Target, a rhodanese-like protein from Crocosphaera watsonii: MNQFQSPPVISVEELGIRLDQDPDGLQLIDVREPQEVEIAYIEGFEVLSLSKFEQWSREIAQNFDPHKETLVLCHHGMRSEQMCLWLLNNGFTNVKNITGGIAAYSAKVDRRIPQY

Starting binder, a 70-residue minibinder: DLEEFKKLEESLSEEFRKIFGYKPYPFQIIYIIKKALSLVEEARKKGEKVKVDLKSIREEALKYIEKMKQ

This is the structural model for those sequences.
Amino acid sequence: MNQFQSPPVISVEELGIRLDQDPDGLQLIDVREPQEVEIAYIEGFEVLSLSKFEQWSREIAQNFDPHKETLVLCHHGMRSEQMCLWLLNNGFTNVKNITGGIAAYSAKVDRRIPQY
Amino acid sequence: DLEEFKKLEESLSEEFRKIFGYKPYPFQIIYIIKKALSLVEEARKKGEKVKVDLKSIREEALKYIEKMKQ
Repeated sequence: MNQFQSPPVISVEELGIRLDQDPDGLQLIDVREPQEVEIAYIEGFEVLSLSKFEQWSREIAQNFDPHKETLVLCHHGMRSEQMCLWLLNNGFTNVKNITGGIAAYSAKVDRRIPQY
Repeated sequence: DLEEFKKLEESLSEEFRKIFGYKPYPFQIIYIIKKALSLVEEARKKGEKVKVDLKSIREEALKYIEKMKQ
């Protein structure tokens, strides 16, 4: 019986700490469109734009470890929430949505990243 | 009614396409409808005068799609 549930989350403050400590221990996915990435970007994220989901989703298990901690980013946390739920339903076991997205990260953690 | 549900799904997909420039994948539309239902049910639980029906779900889903573009 399916019941709507929100995925696990991580705050942008905690993301900042994790990136300073051991980014190699994380799978970092940014689902924003290329035009957004040209404006603002967090170093270390692999861009898997949702508009191109059909292209990259077929190979996701080849390119990512489904059991490694996976953090998903978008602009404000709404698109990445959708992707987190898809990942959890498709074999990923350790997925978190970055609350507030790159907008919150820019405002609270790294002001060098542009707002848009 | 299965036909009415399909019309809801098609209507939301077209609005998504107008806003985002691509036809949404099934998981996206299913998520949006489930999220809208959850929001309508939560509003009713908080005492708001709202019916849990396809019309209310559609209205809430359209609001959600608009928020996603921000």

The site joined a largely hydrophobic target surface (F53, M83, L85 and W86, around the polar Q82) to the H75–H76 loop and neighboring M78 and R79. Binder loop residues Y22 and Y25 lay against the target's S51–E54 stretch. From the binder's second helix, F27 contacted target F53, Q82, M83 and W86, while Y31, K35 and S38 reached target F4. From its third helix, Y64, K67 and M68 surrounded target M78.

All structures and binding outcomes here were computed, and none was measured. Each mutant was compared with the incumbent, the best design up to that point.

## Mutant 1: M68K

M68K gave a loss in predicted affinity. Methionine had rested against target M78, whereas lysine only grazed target H76, and binder K67 also left M78. A positive charge was probably a poor substitute for a nonpolar contact so near target R79.

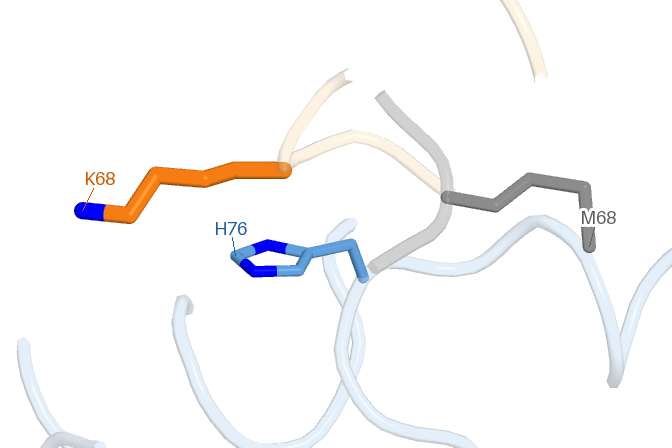
M68K near target H76, with the old binder overlaid on the new pose (old side chain gray, new orange, target blue). The close-ups each come from a single predicted structure, whose polar contacts are dashed; the description keeps to bonds found in a majority of the models.

## Mutant 2: F27Y

The predicted effect of F27Y on binding was favorable. Surprisingly, tyrosine gave up phenylalanine's contacts with target F53, Q82, M83 and W86. Binder Y25 instead hydrogen-bonded to the backbone of target Q82 and M83, and binder K23 formed a salt bridge with target E54. The gain may have come from this rearrangement. The mutant became the incumbent.

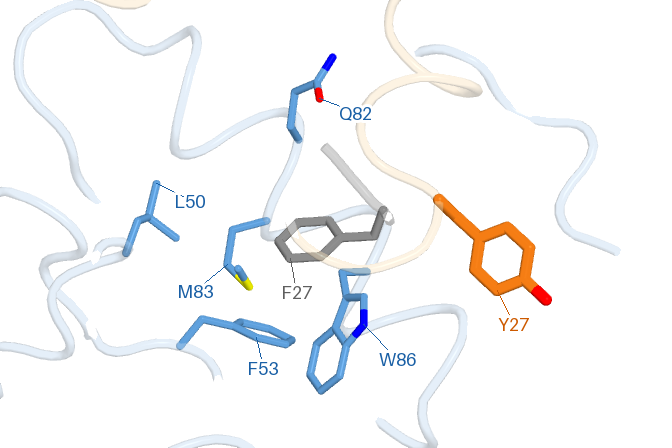
F27Y with target L50, F53, Q82, M83 and W86.

## Mutant 3: Y25L

With Y25L, the modelled complex seemed about as tightly bound. Leucine kept contact with target L50, F53 and M83 but lost W86 and the backbone hydrogen bonds. Binder P26 picked up W86, perhaps compensating. The incumbent stayed.

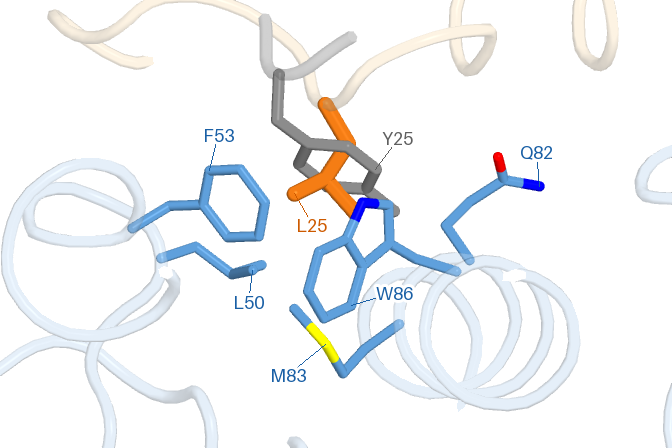
Y25L with target L50, F53, Q82, M83 and W86.

## Mutant 4: M68E

Following M68E, the binder was predicted to bind more weakly. Methionine had touched target M78, R79 and Q82. Glutamate lost Q82 but added a salt bridge to R79 and hydrogen bonds to the H76 and M78 backbone. Elsewhere, binder K23 lost its bridge to target E54. The new polar contacts may not have repaid that loss and the cost of stripping water from a carboxylate.

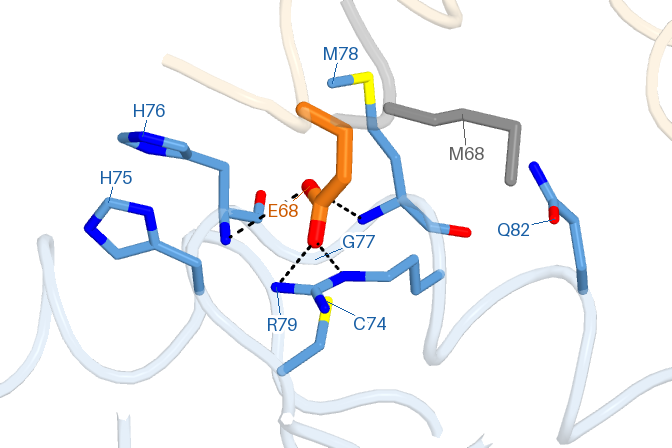
M68E with target C74–R79 and Q82.

## Mutant 5: Y22V, Q28N, K67W, M68R

Following Y22V, Q28N, K67W and M68R, the target was expected to be bound far worse than by the incumbent. No reliable pose emerged. Binder Y22 had contacted target L50 and S51, Q28 had brushed target Q82, and K67 and M68 had met target M78. Disturbing both ends of the interface together left no single mutation to blame.

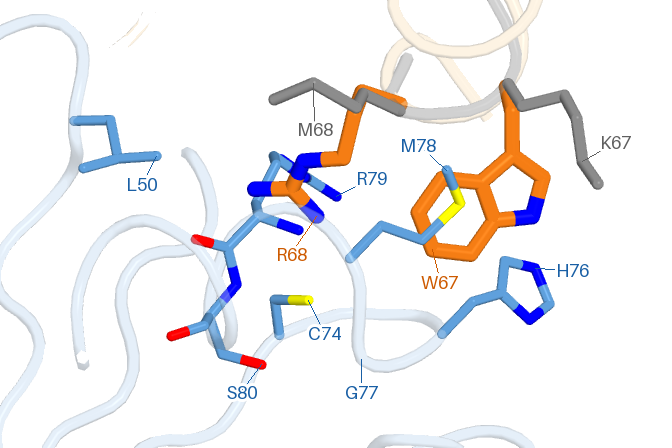
M68R and K67W, overlaid on the earlier design's pose, with target L50, C74 and H76–S80.

## Mutant 6: Y31H, I32M, K35R, K67H

For the mutant combining Y31H, I32M, K35R and K67H, predicted binding strength shrank. Binder H31 kept target L85 and added F4 and Q82, but lost tyrosine's hydrogen bond to target N89. Binder R35 gained target F4, while M32 and H67 preserved contacts with target Q82 and M78, respectively. The missing hydrogen bond was a plausible cause, though not an isolated one.

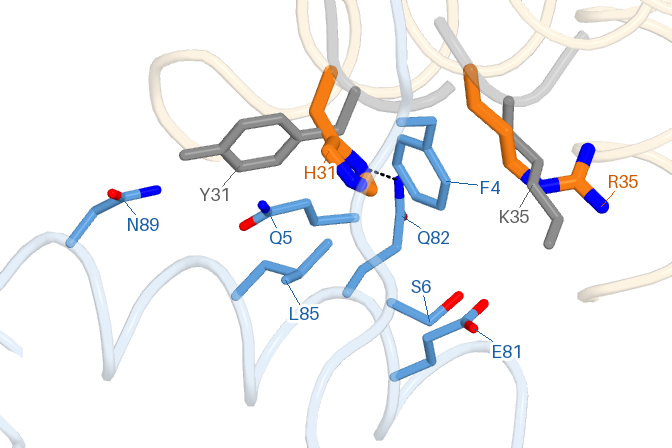
Y31H and K35R with target F4–S6, E81, Q82, L85 and N89.

## Mutant 7: I32L

I32L left predicted affinity near parity. Leucine lost isoleucine's contact with target Q82, and the pose shifted. Binder Y25 moved toward target S51 and E54, and Y27 met target F53, while the bridge from binder K23 broke. These exchanges apparently balanced, and the mutation was not kept.

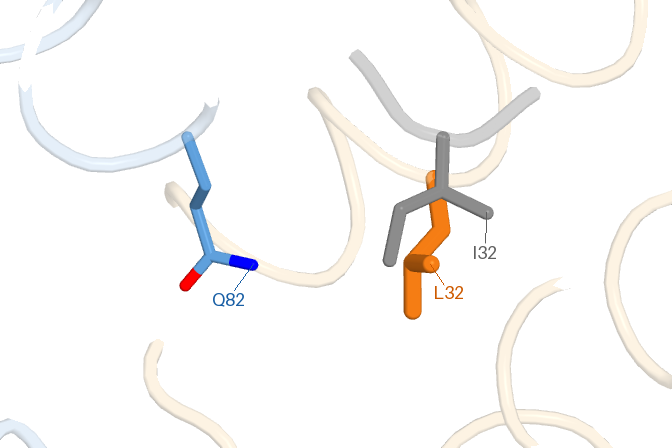
I32L beside target Q82.

## Mutant 8: P26D

The computed effect of P26D was severely detrimental. Proline had lain against target F53 at the start of the binder's second helix, and with aspartate the binder could not be placed dependably. A charge likely suited that aromatic neighbor poorly, and proline's rigidity may also have mattered.

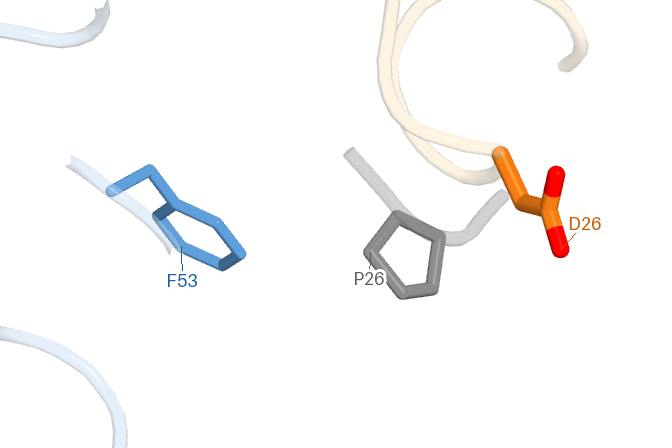
P26D beside target F53.

## Mutant 9: K34R

With K34R, the complex seemed about as tightly bound in the prediction. Lysine had skimmed target N2, whereas arginine lay against target F4. Arginine's flat end can suit an aromatic ring, but this peripheral contact did not displace the incumbent.

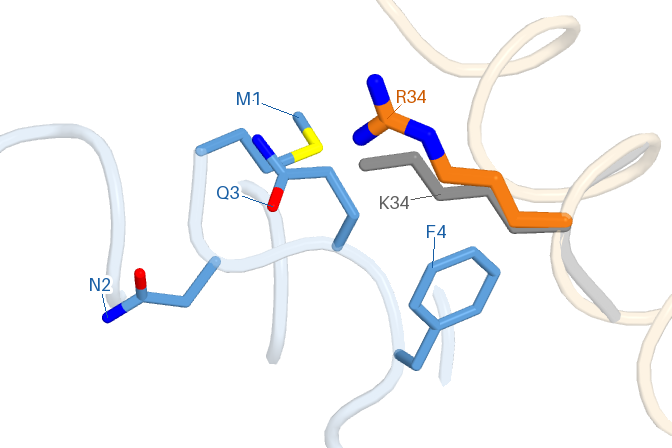
K34R with target M1–F4.

## Mutant 10: K23L

Following K23L, the binder was expected to hold the target more weakly. Leucine could not reproduce lysine's salt bridge with target E54 and found no lasting replacement contact. The charge pair therefore appeared useful in this pose.

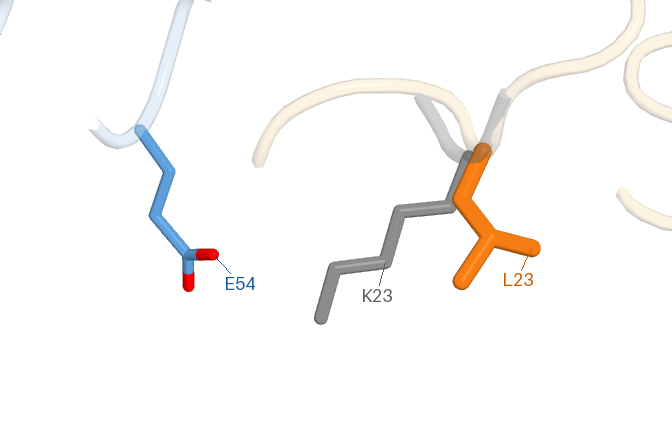
K23L near target E54.

## Mutant 11: Q28K

Following Q28K, the target was predicted to be bound much worse than by the incumbent, and no trustworthy pose remained. Glutamine's faint contact with target Q82 did not explain so large a loss. Possibly the space near target L50 and Q82 could not accept a longer, charged side chain.

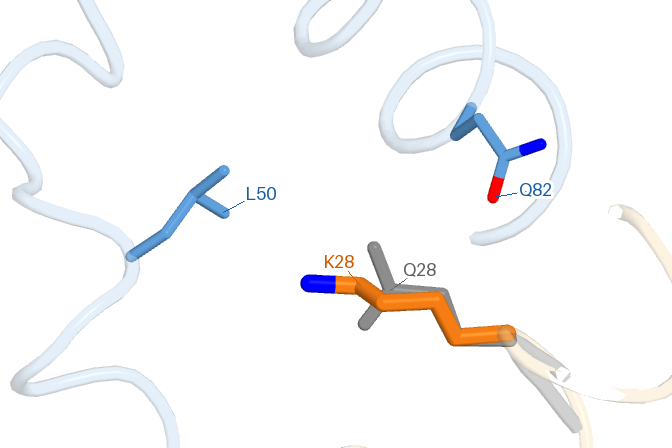
Q28K, overlaid on the earlier design's pose, with target L50 and Q82.

## Mutant 12: M68H

For M68H, computed binding strength shrank sharply, and the binder's placement became uncertain. Flexible methionine had fitted against target M78, R79 and Q82. Histidine's rigid ring may have been unable to follow that surface.

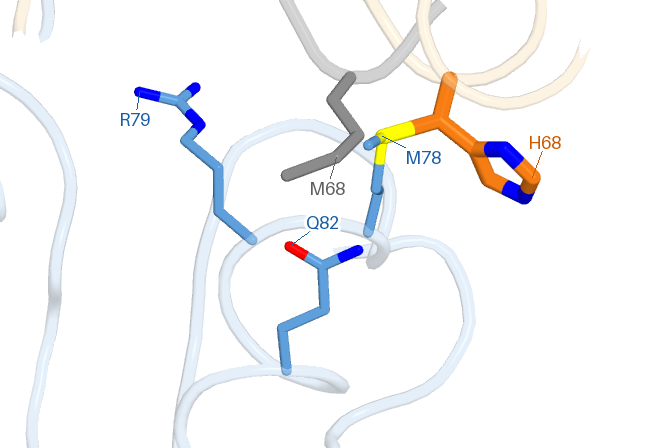
M68H with target M78, R79 and Q82.

## Mutant 13: F20M, I32L, K67E, M68E

Together, F20M, I32L, K67E and M68E gave a gain in predicted affinity. Binder E68 hydrogen-bonded along the target backbone from H75 to M78 and paired with R79, as suits a carboxylate facing backbone amides and an arginine. Binder M20 settled against target R79, and Y22 gained a hydrogen bond to it. Binder E67 traded target M78 for a light touch on H76, while L32 only grazed target Q82.

Alone, M68E had lowered predicted affinity and I32L had been neutral, so the credit belonged to the combination. All four mutations passed into the new incumbent.

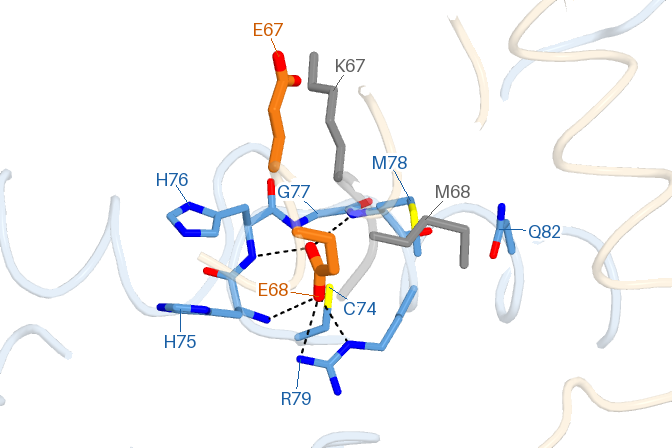
M68E and K67E with target C74–R79 and Q82.

## Mutant 14: Y25L

In this new background, the predicted effect of Y25L was neutral. Leucine retained only target F53, losing L50, M83, W86 and the backbone hydrogen bonds, while binder Y31 moved from target W86 and N89 toward F4 and E81. Tyrosine's hydroxyl again seemed dispensable, but the incumbent kept Y25.

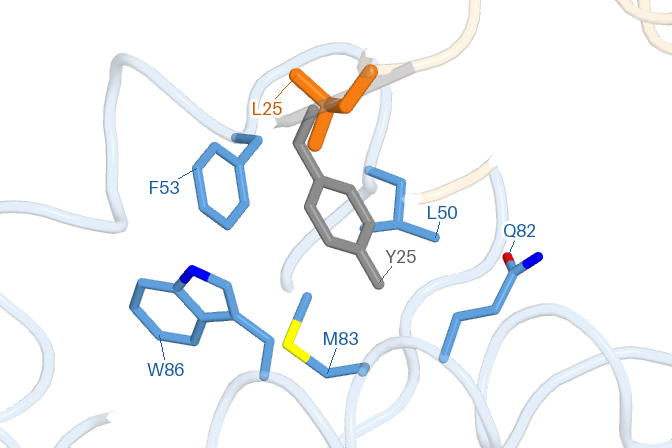
Y25L with target L50, F53, Q82, M83 and W86.

## Mutant 15: Y27F

With Y27F, the modelled complex seemed more tightly bound, and this mutant became the incumbent. Tyrosine had made no stable target contact, whereas phenylalanine returned to target F53, Q82, M83 and W86. Binder Q28 gained target L50, and F16 and I65 gained target M78.

This reversed a previously favorable mutation. The intervening changes may have supported a pose in which the nonpolar ring could fit more profitably.

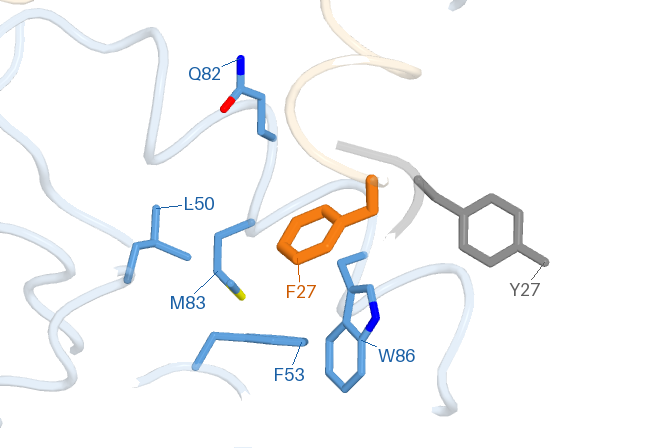
Y27F with target L50, F53, Q82, M83 and W86.

## Mutant 16: S11D, L32I, V50I, E68D

Following S11D, L32I, V50I and E68D, the binder was predicted to bind far more weakly. Binder positions 11 and 50 stayed clear of the target, and I32 pressed more closely on target M78 and Q82. Binder D68 kept the bridge to target R79 but lost its side-chain hydrogen bond to the H75 backbone and its packing against H75 and R79. This comparison alone could not assign the loss.

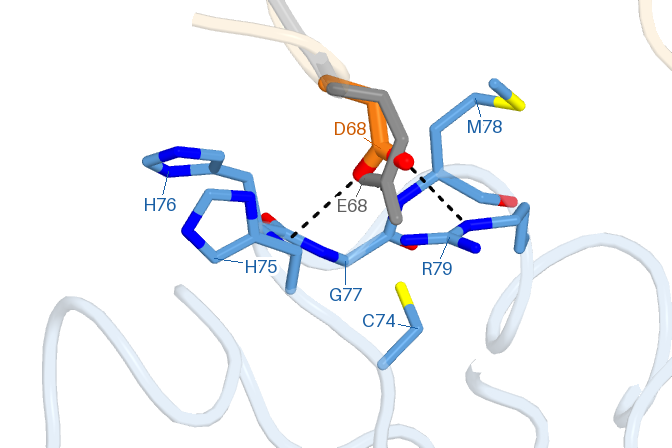
E68D with target C74–R79.

## Mutant 17: E68D

Following E68D alone, the target was expected to be bound far worse than by the incumbent. The same contacts with target H75 and R79 disappeared, although the salt bridge survived. Aspartate has glutamate's charge but is one methylene shorter, so reach probably mattered. This mutation could by itself account for the preceding loss.

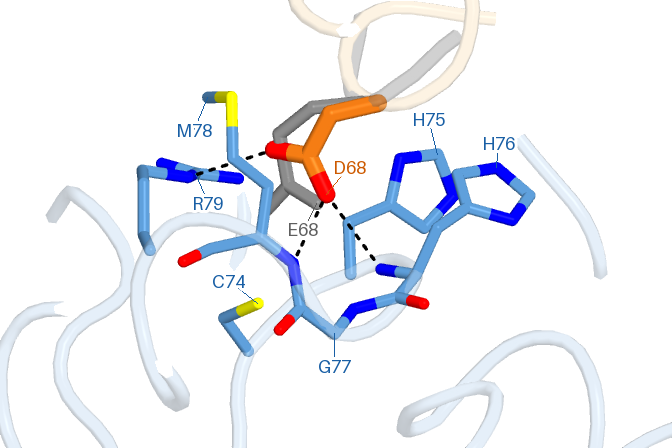
E68D alone with target C74–R79.

## The final design

Mutant 15 was the best overall, with far better predicted binding than the start. It carried F20M, I32L, K67E and M68E, with position 27 back at phenylalanine.

Final binder: DLEEFKKLEESLSEEFRKIMGYKPYPFQIIYLIKKALSLVEEARKKGEKVKVDLKSIREEALKYIEEEKQ

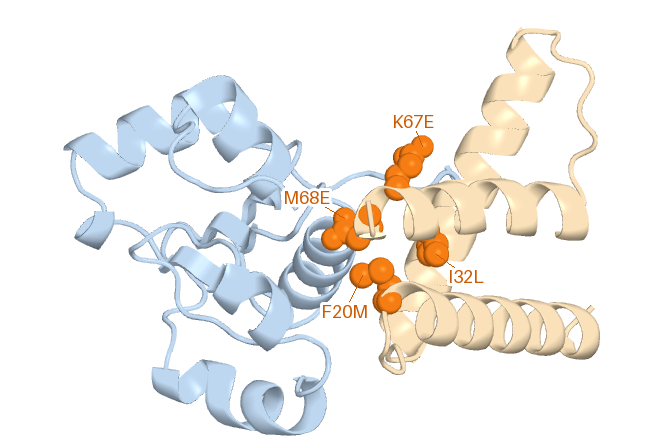
The whole final complex, with the target pale blue, the binder pale orange and side chains that differ from the start as orange spheres.

## What this target wanted

The predictions favored a binder anchored in two places. At the target's H75–R79 stretch, they favored glutamate at binder position 68, long enough to reach the backbone while pairing with R79, provided it came with F20M, I32L and K67E. In that setting, they favored phenylalanine at position 27 against target F53, Q82, M83 and W86. Around these anchors, binder F16, Y64 and I65 covered target M78, and M20 and Y22 engaged target R79. Binder Q28 hydrogen-bonded to target Q82, and Y31 lay on target L85 and W86 while bonding to N89.

Leucine at binder positions 25 and 32 and arginine at 34 were tolerated. The predictions argued against aspartate at 26, lysine at 28, and lysine, histidine or aspartate at 68, as well as leucine at 23 while K23 paired with target E54. The preferences at 27 and 68 depended on the rest of the binder, so a mutation rejected in one background could be worth retesting in another.